The target was a cupin domain-containing protein from Chromobacterium.

Target sequence: MGRQRLPPGHAGCPFHSHALADELFYSLSCRGVFRYGDQVCEVGPGDCLCCPAGTGVAHQLANPFDEDLVYLGAGANHPHEVCLHPDSGKTLVRSLHRVGYLHEAPHMDGEPERPKIFELLK

Starting minibinder sequence: LKKKPYIAKIEEFRNEKGKIVKYIARLYDEKGKQVLELIEEDEEGDLEPAKEFFEALGKNSKKERAILLQ

Predicted starting complex, target first:
């Protein structure tokens, strides 16, 4: 859990969804905007923003206004979390500490016809 | 997106020294379906900073202050 502050013109984490962690944002002060999928709404003090895991629907907070947006963010830290970033197409894999573009391929595509383990026999 | 009421059920767990070591918050929509579960733990009892959040979450239960995403 953490307290966050977005100055005017700033956005939180890039637009993303979690595979495993539910996230909740609780607005403490002033004003902000909340994007969920293709929808946007204004948020203010006392608003509770529910972002369930596993839906594939991404979210982001931002502050287009002229005062700081202060909020609390809560969610589990899953060591094997996967985050999808629809605006960029990037995938984050927490356990690998990697962010990149995931290209779909059949499991055996590009794998050697003769497994390399047999080439390592002496 | 519409602001809808939520029902929050908050559980607070304390150790033998009276320090808060765990919170469980479950949020339910107006139809009684659980929409979110939060678990915060610190076996050393350093969850007093989180207390304000969970108390505010419970106080706003049944108020039209949540954006429940369906």
């Amino acid at each position: 859990m953490g307290r966050q502050r977005l100055p005017p013109g700033h956005a939180g984490c890039p637009f993303h969804s979690h595979a495993l962690a539910d996230e909740l944002f609780y607005s403490l002060s002033c004003r902000g905007v909340f994007r969920y999928g293709d929808q946007v709404c204004e948020v203010g003090p006392g608003d509770c923003l529910c972002c369930p895991a596993g839906t594939g629907v991404a979210h982001q907070l931002a502050n287009p206004f002229d005062e700081d947006l202060v909020y609390l963010g809560a969610g589990a830290n899953h060591p094997h979390e996967v985050c999808l970033h629809p605006d960029s197409g990037k995938t984050l894999v927490r356990s690998l500490h990697r962010v990149g573009y995931l290209h779909e391929a059949p499991h055996m595509d590009g794998e050697p016809e003769r497994p390399k383990i047999f080439e390592l026999l002496k | 997106l519409k602001k809808k009421p939520y029902i929050a059920k908050i559980e607070e767990f304390r150790n033998e020294k009276g320090k808060i070591v765990k919170y469980i918050a479950r949020l339910y929509d107006e139809k009684g379906k659980q929409v979110l579960e939060l678990i915060e733990e610190d076996e050393e009892g350093d969850l007093e900073p989180a207390k304000e959040f969970f108390e505010a979450l419970g106080k706003n239960s049944k108020k039209e202050r949540a954006i429940l995403l369906q």

All structures and binding effects described here came from computation rather than measurement.

## Design 1: Leu69Pro

Following Leu69Pro, the binder was predicted to bind the target much more strongly. In the binder's C-terminal loop, leucine had rested against target Phe34, Tyr36, Cys50 and Cys51. Proline kept Tyr36 and Cys50, gave up the other two and reached target Pro52. Its ring restricts the backbone, so it may have steadied the loop while offering a compact nonpolar surface. This design became the reference, the basis for further swaps and comparisons.

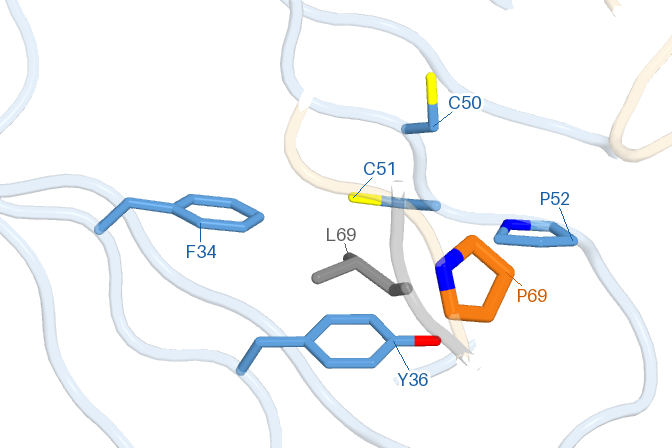
Leu69Pro, with the old side chain in gray, the new one in orange, and target Phe34, Tyr36, Cys50, Cys51 and Pro52 in blue. Dashes in these pictures mark polar contacts in a single prediction; some don't hold up in repeat predictions, and the text doesn't count them.

## Design 2: Leu1Phe

The Leu1Phe swap lowered predicted affinity. At the binder's N-terminus, leucine had touched target Tyr36, Gln39, Val40 and Cys41, with a backbone hydrogen bond to Gln39. Phenylalanine lost that bond and the Tyr36 contact, although binder Tyr6 and Leu27 now met target Cys48 and Leu24, respectively. The rigid ring may have been awkward to accommodate, and Leu1 was kept.

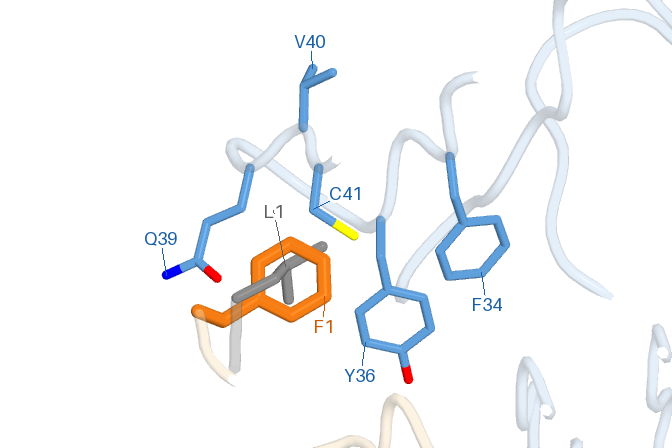
Leu1Phe beside target Tyr36, Gln39, Val40 and Cys41.

## Design 3: Phe53Leu

Carrying Phe53Leu, the binder was expected to attach more firmly. From the binder's helix, phenylalanine had contacted a largely nonpolar patch of target Met1, Leu24, Tyr26, Leu72 and Ala74. Leucine retained all but Ala74. Meanwhile, binder Pro49 reached target Met1, and binder Glu52 touched target Leu72 and formed a salt bridge with target Arg3. The smaller side chain probably let the helix settle better against the patch. Leu69Pro+Phe53Leu became the reference.

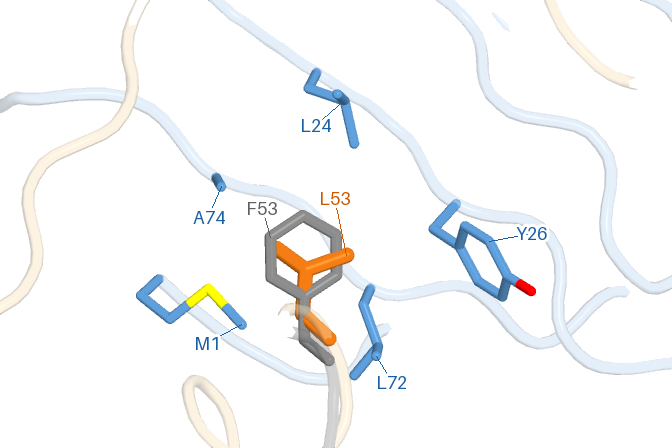
Phe53Leu among target Met1, Leu24, Tyr26, Leu72 and Ala74.

## Design 4: Ile67Met

After Ile67Met, modelled binding was weaker. Ile67, in the binder's fourth strand, made backbone hydrogen bonds with target Cys48 and Cys50, while its side chain lay against target Phe34, Cys41 and Leu49. Methionine preserved the bonds but exchanged Phe34 for target Val43, and binder Leu1 shifted from target Val40 to Phe34. A flexible side chain with less preference for strands may have supported the pairing less well. Ile67 stayed.

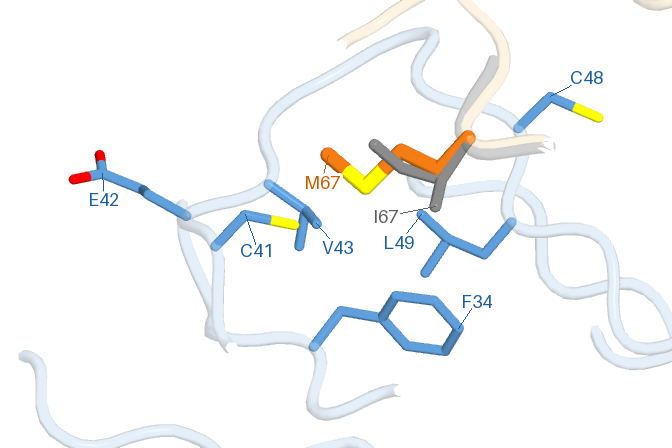
Ile67Met with target Phe34, Cys41, Val43, Cys48 and Leu49.

## Design 5: Glu37Trp

The Glu37Trp swap left computed affinity about the same. Both residues, in the binder's third strand, hydrogen-bonded to target Asp22 through the backbone, which may explain why such different side chains were tolerated. Tryptophan added no contact, and binder Leu57 lost touch with target Tyr26. The reference was unchanged.

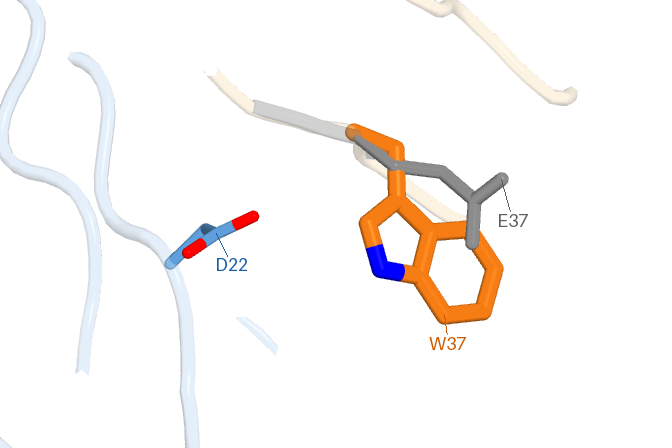
Glu37Trp near target Asp22.

## Design 6: Ile67Phe

With Ile67Phe, the binder was predicted to attach about as firmly as the reference. The ring kept the backbone pairing and the contacts with target Cys41 and Leu49, while trading target Phe34 for Val43 and Asp47. Methionine had also lost Phe34, so that loss alone could not explain its cost. Phenylalanine is well suited to strands, and its broad surface may have compensated. The swap was not adopted.

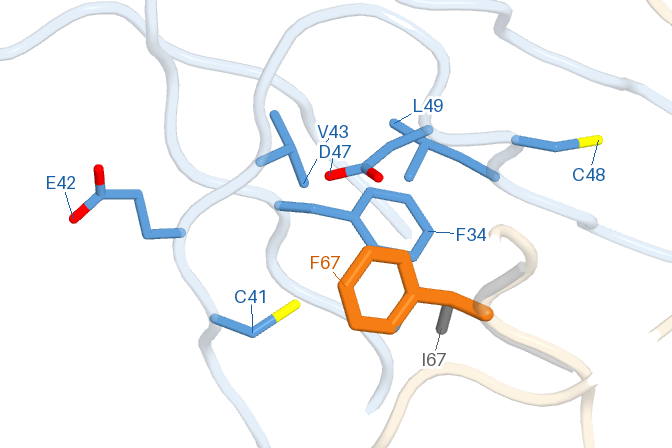
Ile67Phe with target Phe34, Cys41, Val43, Asp47 and Leu49.

## Design 7: Lys3Asn

Following Lys3Asn, the binder was expected to bind more weakly. Lysine, in the binder's N-terminal loop, had formed a salt bridge with target Asp47, whereas the shorter, neutral asparagine found no lasting partner. Binder Arg65 also lost its hydrogen bond to the backbone of target Pro45 and its contact with Gly46. The charge pair therefore seemed to help secure this region, and Lys3 was retained.

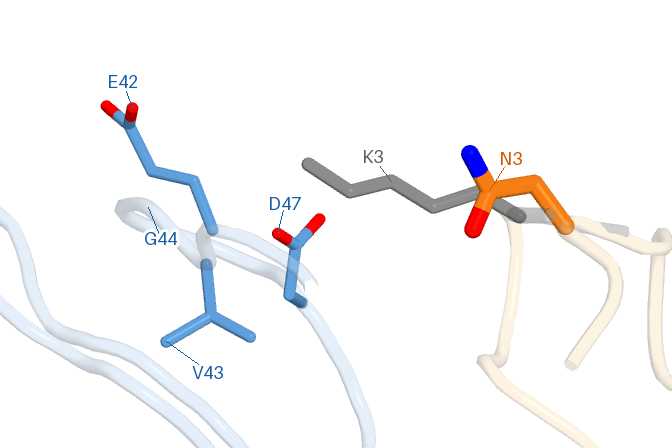
Lys3Asn near target Glu42, Val43, Gly44 and Asp47.

## Design 8: Ala66Val

The Ala66Val swap severely compromised predicted affinity. In the binder's fourth strand, alanine had only grazed target Cys48, while valine pressed against both Cys48 and Cys50. However, binder Leu57 lost target Leu24 and Tyr26, and binder Leu1 moved from target Val40 to Phe34. Extra bulk beside the paired strands may have disturbed the seating of the helix, so that a local gain in contact spoiled the wider fit. Ala66 stayed.

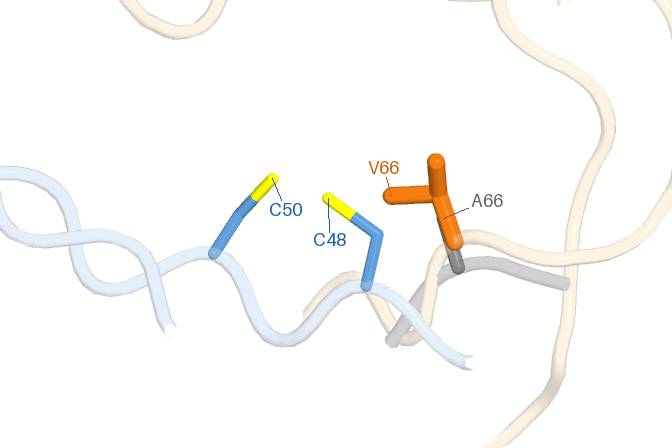
Ala66Val beside target Cys48 and Cys50.

## Design 9: Leu53Ile

Carrying Leu53Ile, the binder was predicted to attach less firmly. Both isomers touched target Met1, Leu24, Tyr26 and Leu72, and binder Leu38 even gained target Asp22, so the contacts did not explain the decline. Isoleucine branches next to the backbone and generally suits helices less well, which offered a possible reason. Leu53 was kept.

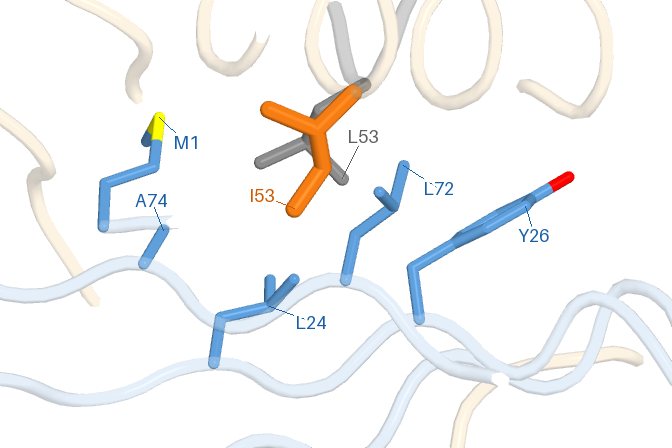
Leu53Ile among target Met1, Leu24, Tyr26 and Leu72.

## Design 10: Glu40Trp

After Glu40Trp, computed binding was weaker. This position in the binder's third strand touched target Met1 before and after the swap. The large ring removed a charge without finding a new partner, but the contacts revealed no clear cause for the loss. The reference kept Glu40.

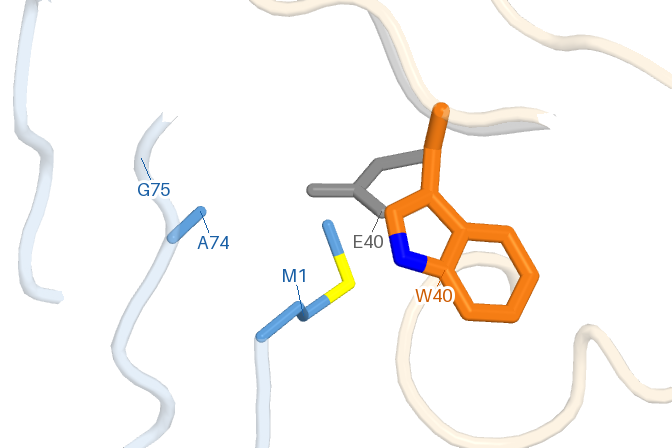
Glu40Trp near target Met1, Ala74 and Gly75.

## Design 11: Ala50Arg

The Ala50Arg swap sharply reduced predicted affinity. Alanine, in the binder's helix, had only brushed target Met1. The variant could not be placed reliably on the target, so its contacts were unknown. A long, charged side chain may not have fitted where the helix approached the target, and the swap was discarded.

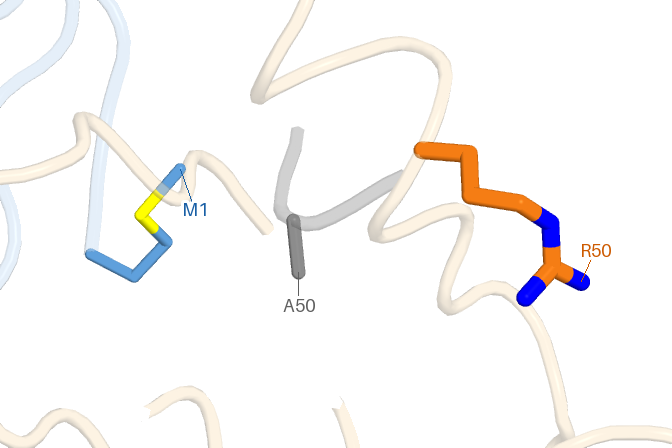
Ala50Arg, overlaid on the reference's pose, near target Met1.

## Design 12: Ile67Leu

With Ile67Leu, the binder was expected to hold the target less firmly. Leucine reproduced the backbone bonds and the contacts with target Phe34, Cys41 and Leu49, although binder Leu1 lost target Val40. Like methionine, leucine favors strands less than isoleucine or phenylalanine does, a plausible explanation that the contacts alone could not establish. Ile67 remained.

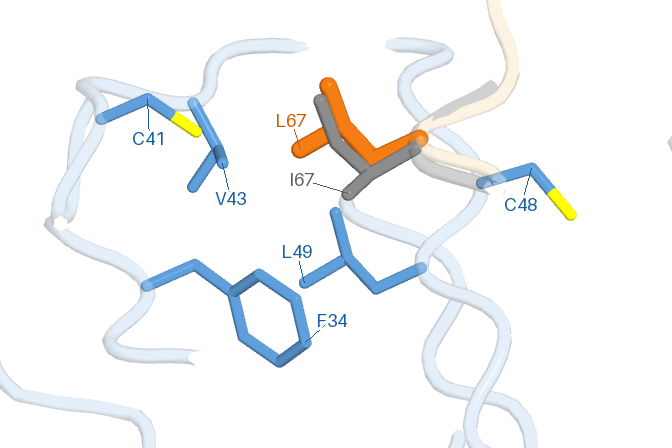
Ile67Leu with target Phe34, Cys41, Cys48 and Leu49.

## Design 13: Leu1Lys

Following Leu1Lys, the binder was predicted to bind about as strongly as before. Lysine merely skimmed target Gln39, Val40 and Cys41, lacking leucine's hydrogen bond and its contact with target Tyr36. Those interactions thus appeared dispensable, suggesting that phenylalanine's cost had arisen from something other than their loss. The reference was unchanged.

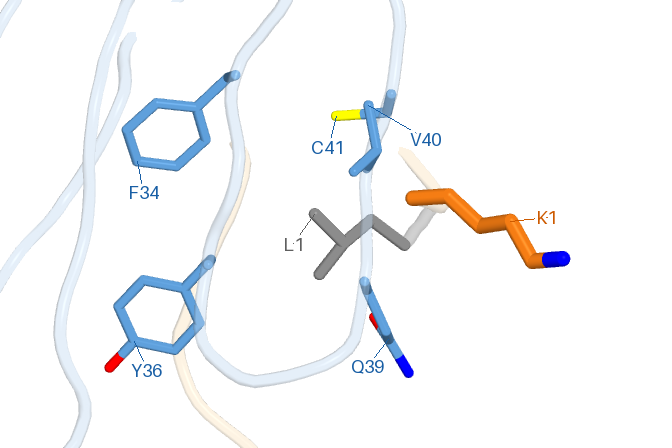
Leu1Lys beside target Tyr36, Gln39, Val40 and Cys41.

## Design 14: Pro69Phe

The Pro69Phe swap compromised modelled affinity. In the current reference, proline lay against target Tyr36 and Pro52. Phenylalanine instead touched target Phe34, Tyr36 and Cys50, much as the original leucine had. Both comparisons suggested that a constrained loop or contact with Pro52 mattered more than hydrophobic bulk. Pro69 was kept.

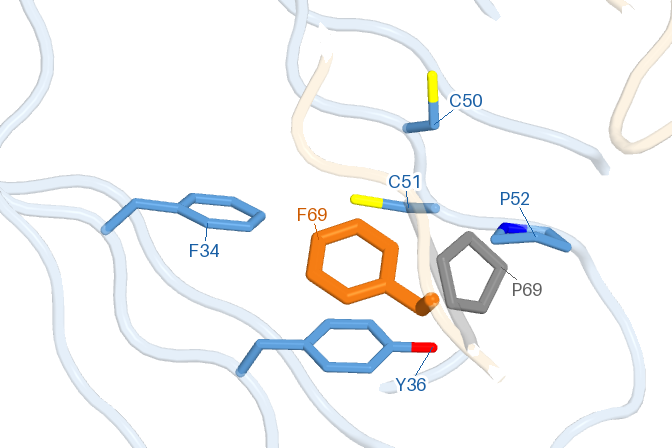
Pro69Phe with target Phe34, Tyr36, Cys50 and Pro52.

## Design 15: Leu53Tyr

Carrying Leu53Tyr, the binder was predicted to attach far less firmly. Tyrosine kept leucine's partners and added target Ala74, but binder Pro49 lost target Met1 and binder Glu52 lost target Leu72. New contacts from binder Lys3 to the backbone of target Glu42, and from binder Phe54 to target Met1, did not compensate. An aromatic ring again seemed to hinder the helix, and its hydroxyl may have been costly to bury in a nonpolar patch. Leu53 stayed.

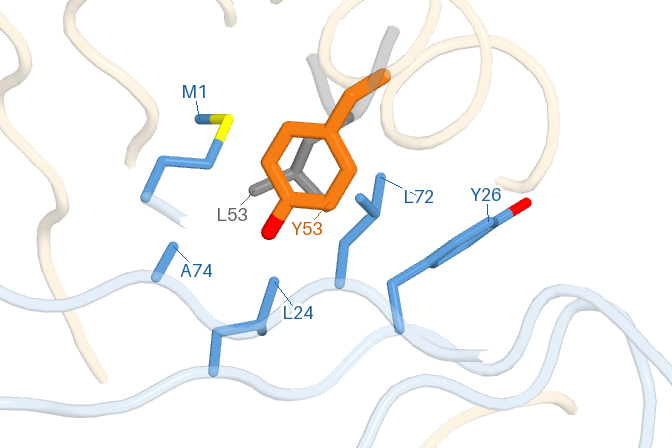
Leu53Tyr among target Met1, Leu24, Tyr26, Leu72 and Ala74.

## Design 16: Glu52Gln

The Glu52Gln swap largely spared predicted affinity. Neutral glutamine kept this helix position against target Leu72 but gave up the salt bridge to target Arg3, and binder Leu57 lost target Tyr26. The bridge therefore seemed to contribute little and was unlikely to explain the benefit of Phe53Leu. The swap was not carried forward.

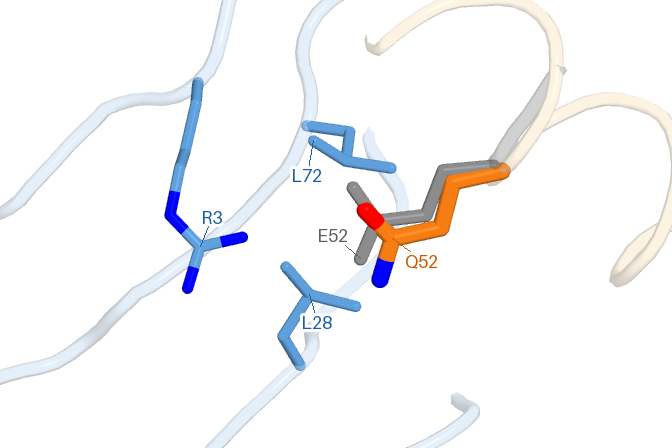
Glu52Gln near target Arg3, Leu28 and Leu72.

## Design 17: Leu1Thr

With Leu1Thr, the binder was expected to attach with roughly equal firmness. The small, polar threonine hydrogen-bonded to target Gln39 but lost leucine's packing, while binder Tyr6 gained target Cys48. As with lysine, the N-terminus appeared not to need a hydrophobic side chain. The reference kept Leu1.

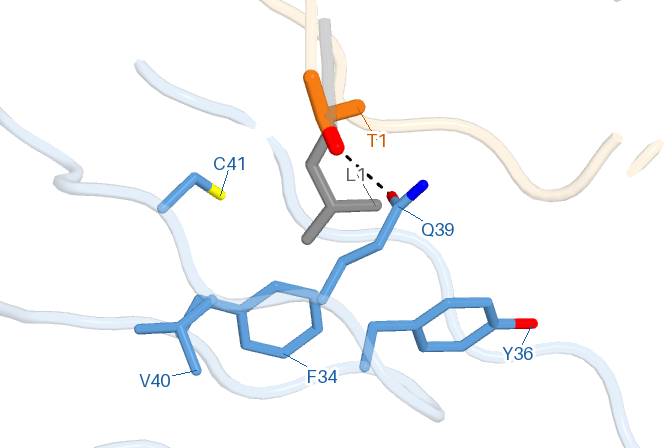
Leu1Thr beside target Tyr36, Gln39, Val40 and Cys41.

## The binder and its target

The best design overall was Leu69Pro+Phe53Leu, predicted to bind much more strongly than the starting binder, with a confidently modelled interface.

Final sequence: LKKKPYIAKIEEFRNEKGKIVKYIARLYDEKGKQVLELIEEDEEGDLEPAKELFEALGKNSKKERAILPQ

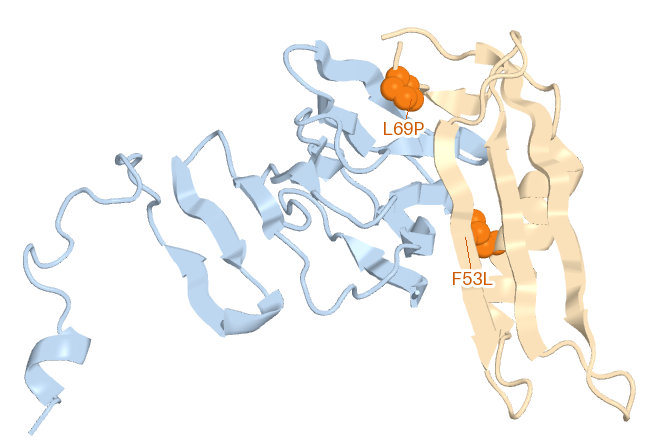
The whole final complex, with the target in pale blue, the binder in pale orange and the side chains changed by Leu69Pro+Phe53Leu as orange spheres.

The predictions favored a binder that fitted two neighboring target surfaces. At one, the binder's fourth strand paired with target Cys48 and Cys50. This called for a hydrophobic, strand-favoring residue at binder position 67, either isoleucine or phenylalanine, and proline at 69 against target Tyr36 and Pro52. At the other, the binder's helix covered target Met1, Leu24, Tyr26 and Leu72, with leucine the best residue tried at binder position 53. The predictions also favored small side chains at binder positions 50 and 66, and a positive Lys3 facing target Asp47.

The binder changes to avoid were aromatic residues or isoleucine at 53, leucine or methionine at 67, leucine or phenylalanine at 69, added bulk at 50 or 66, asparagine at 3, tryptophan at 40 and phenylalanine at 1. Lysine or threonine at 1, tryptophan at 37 and glutamine at 52 were tolerated without gain. Predicted affinity improved with compact side chains that suited the local backbone, and no swap to a larger side chain raised it.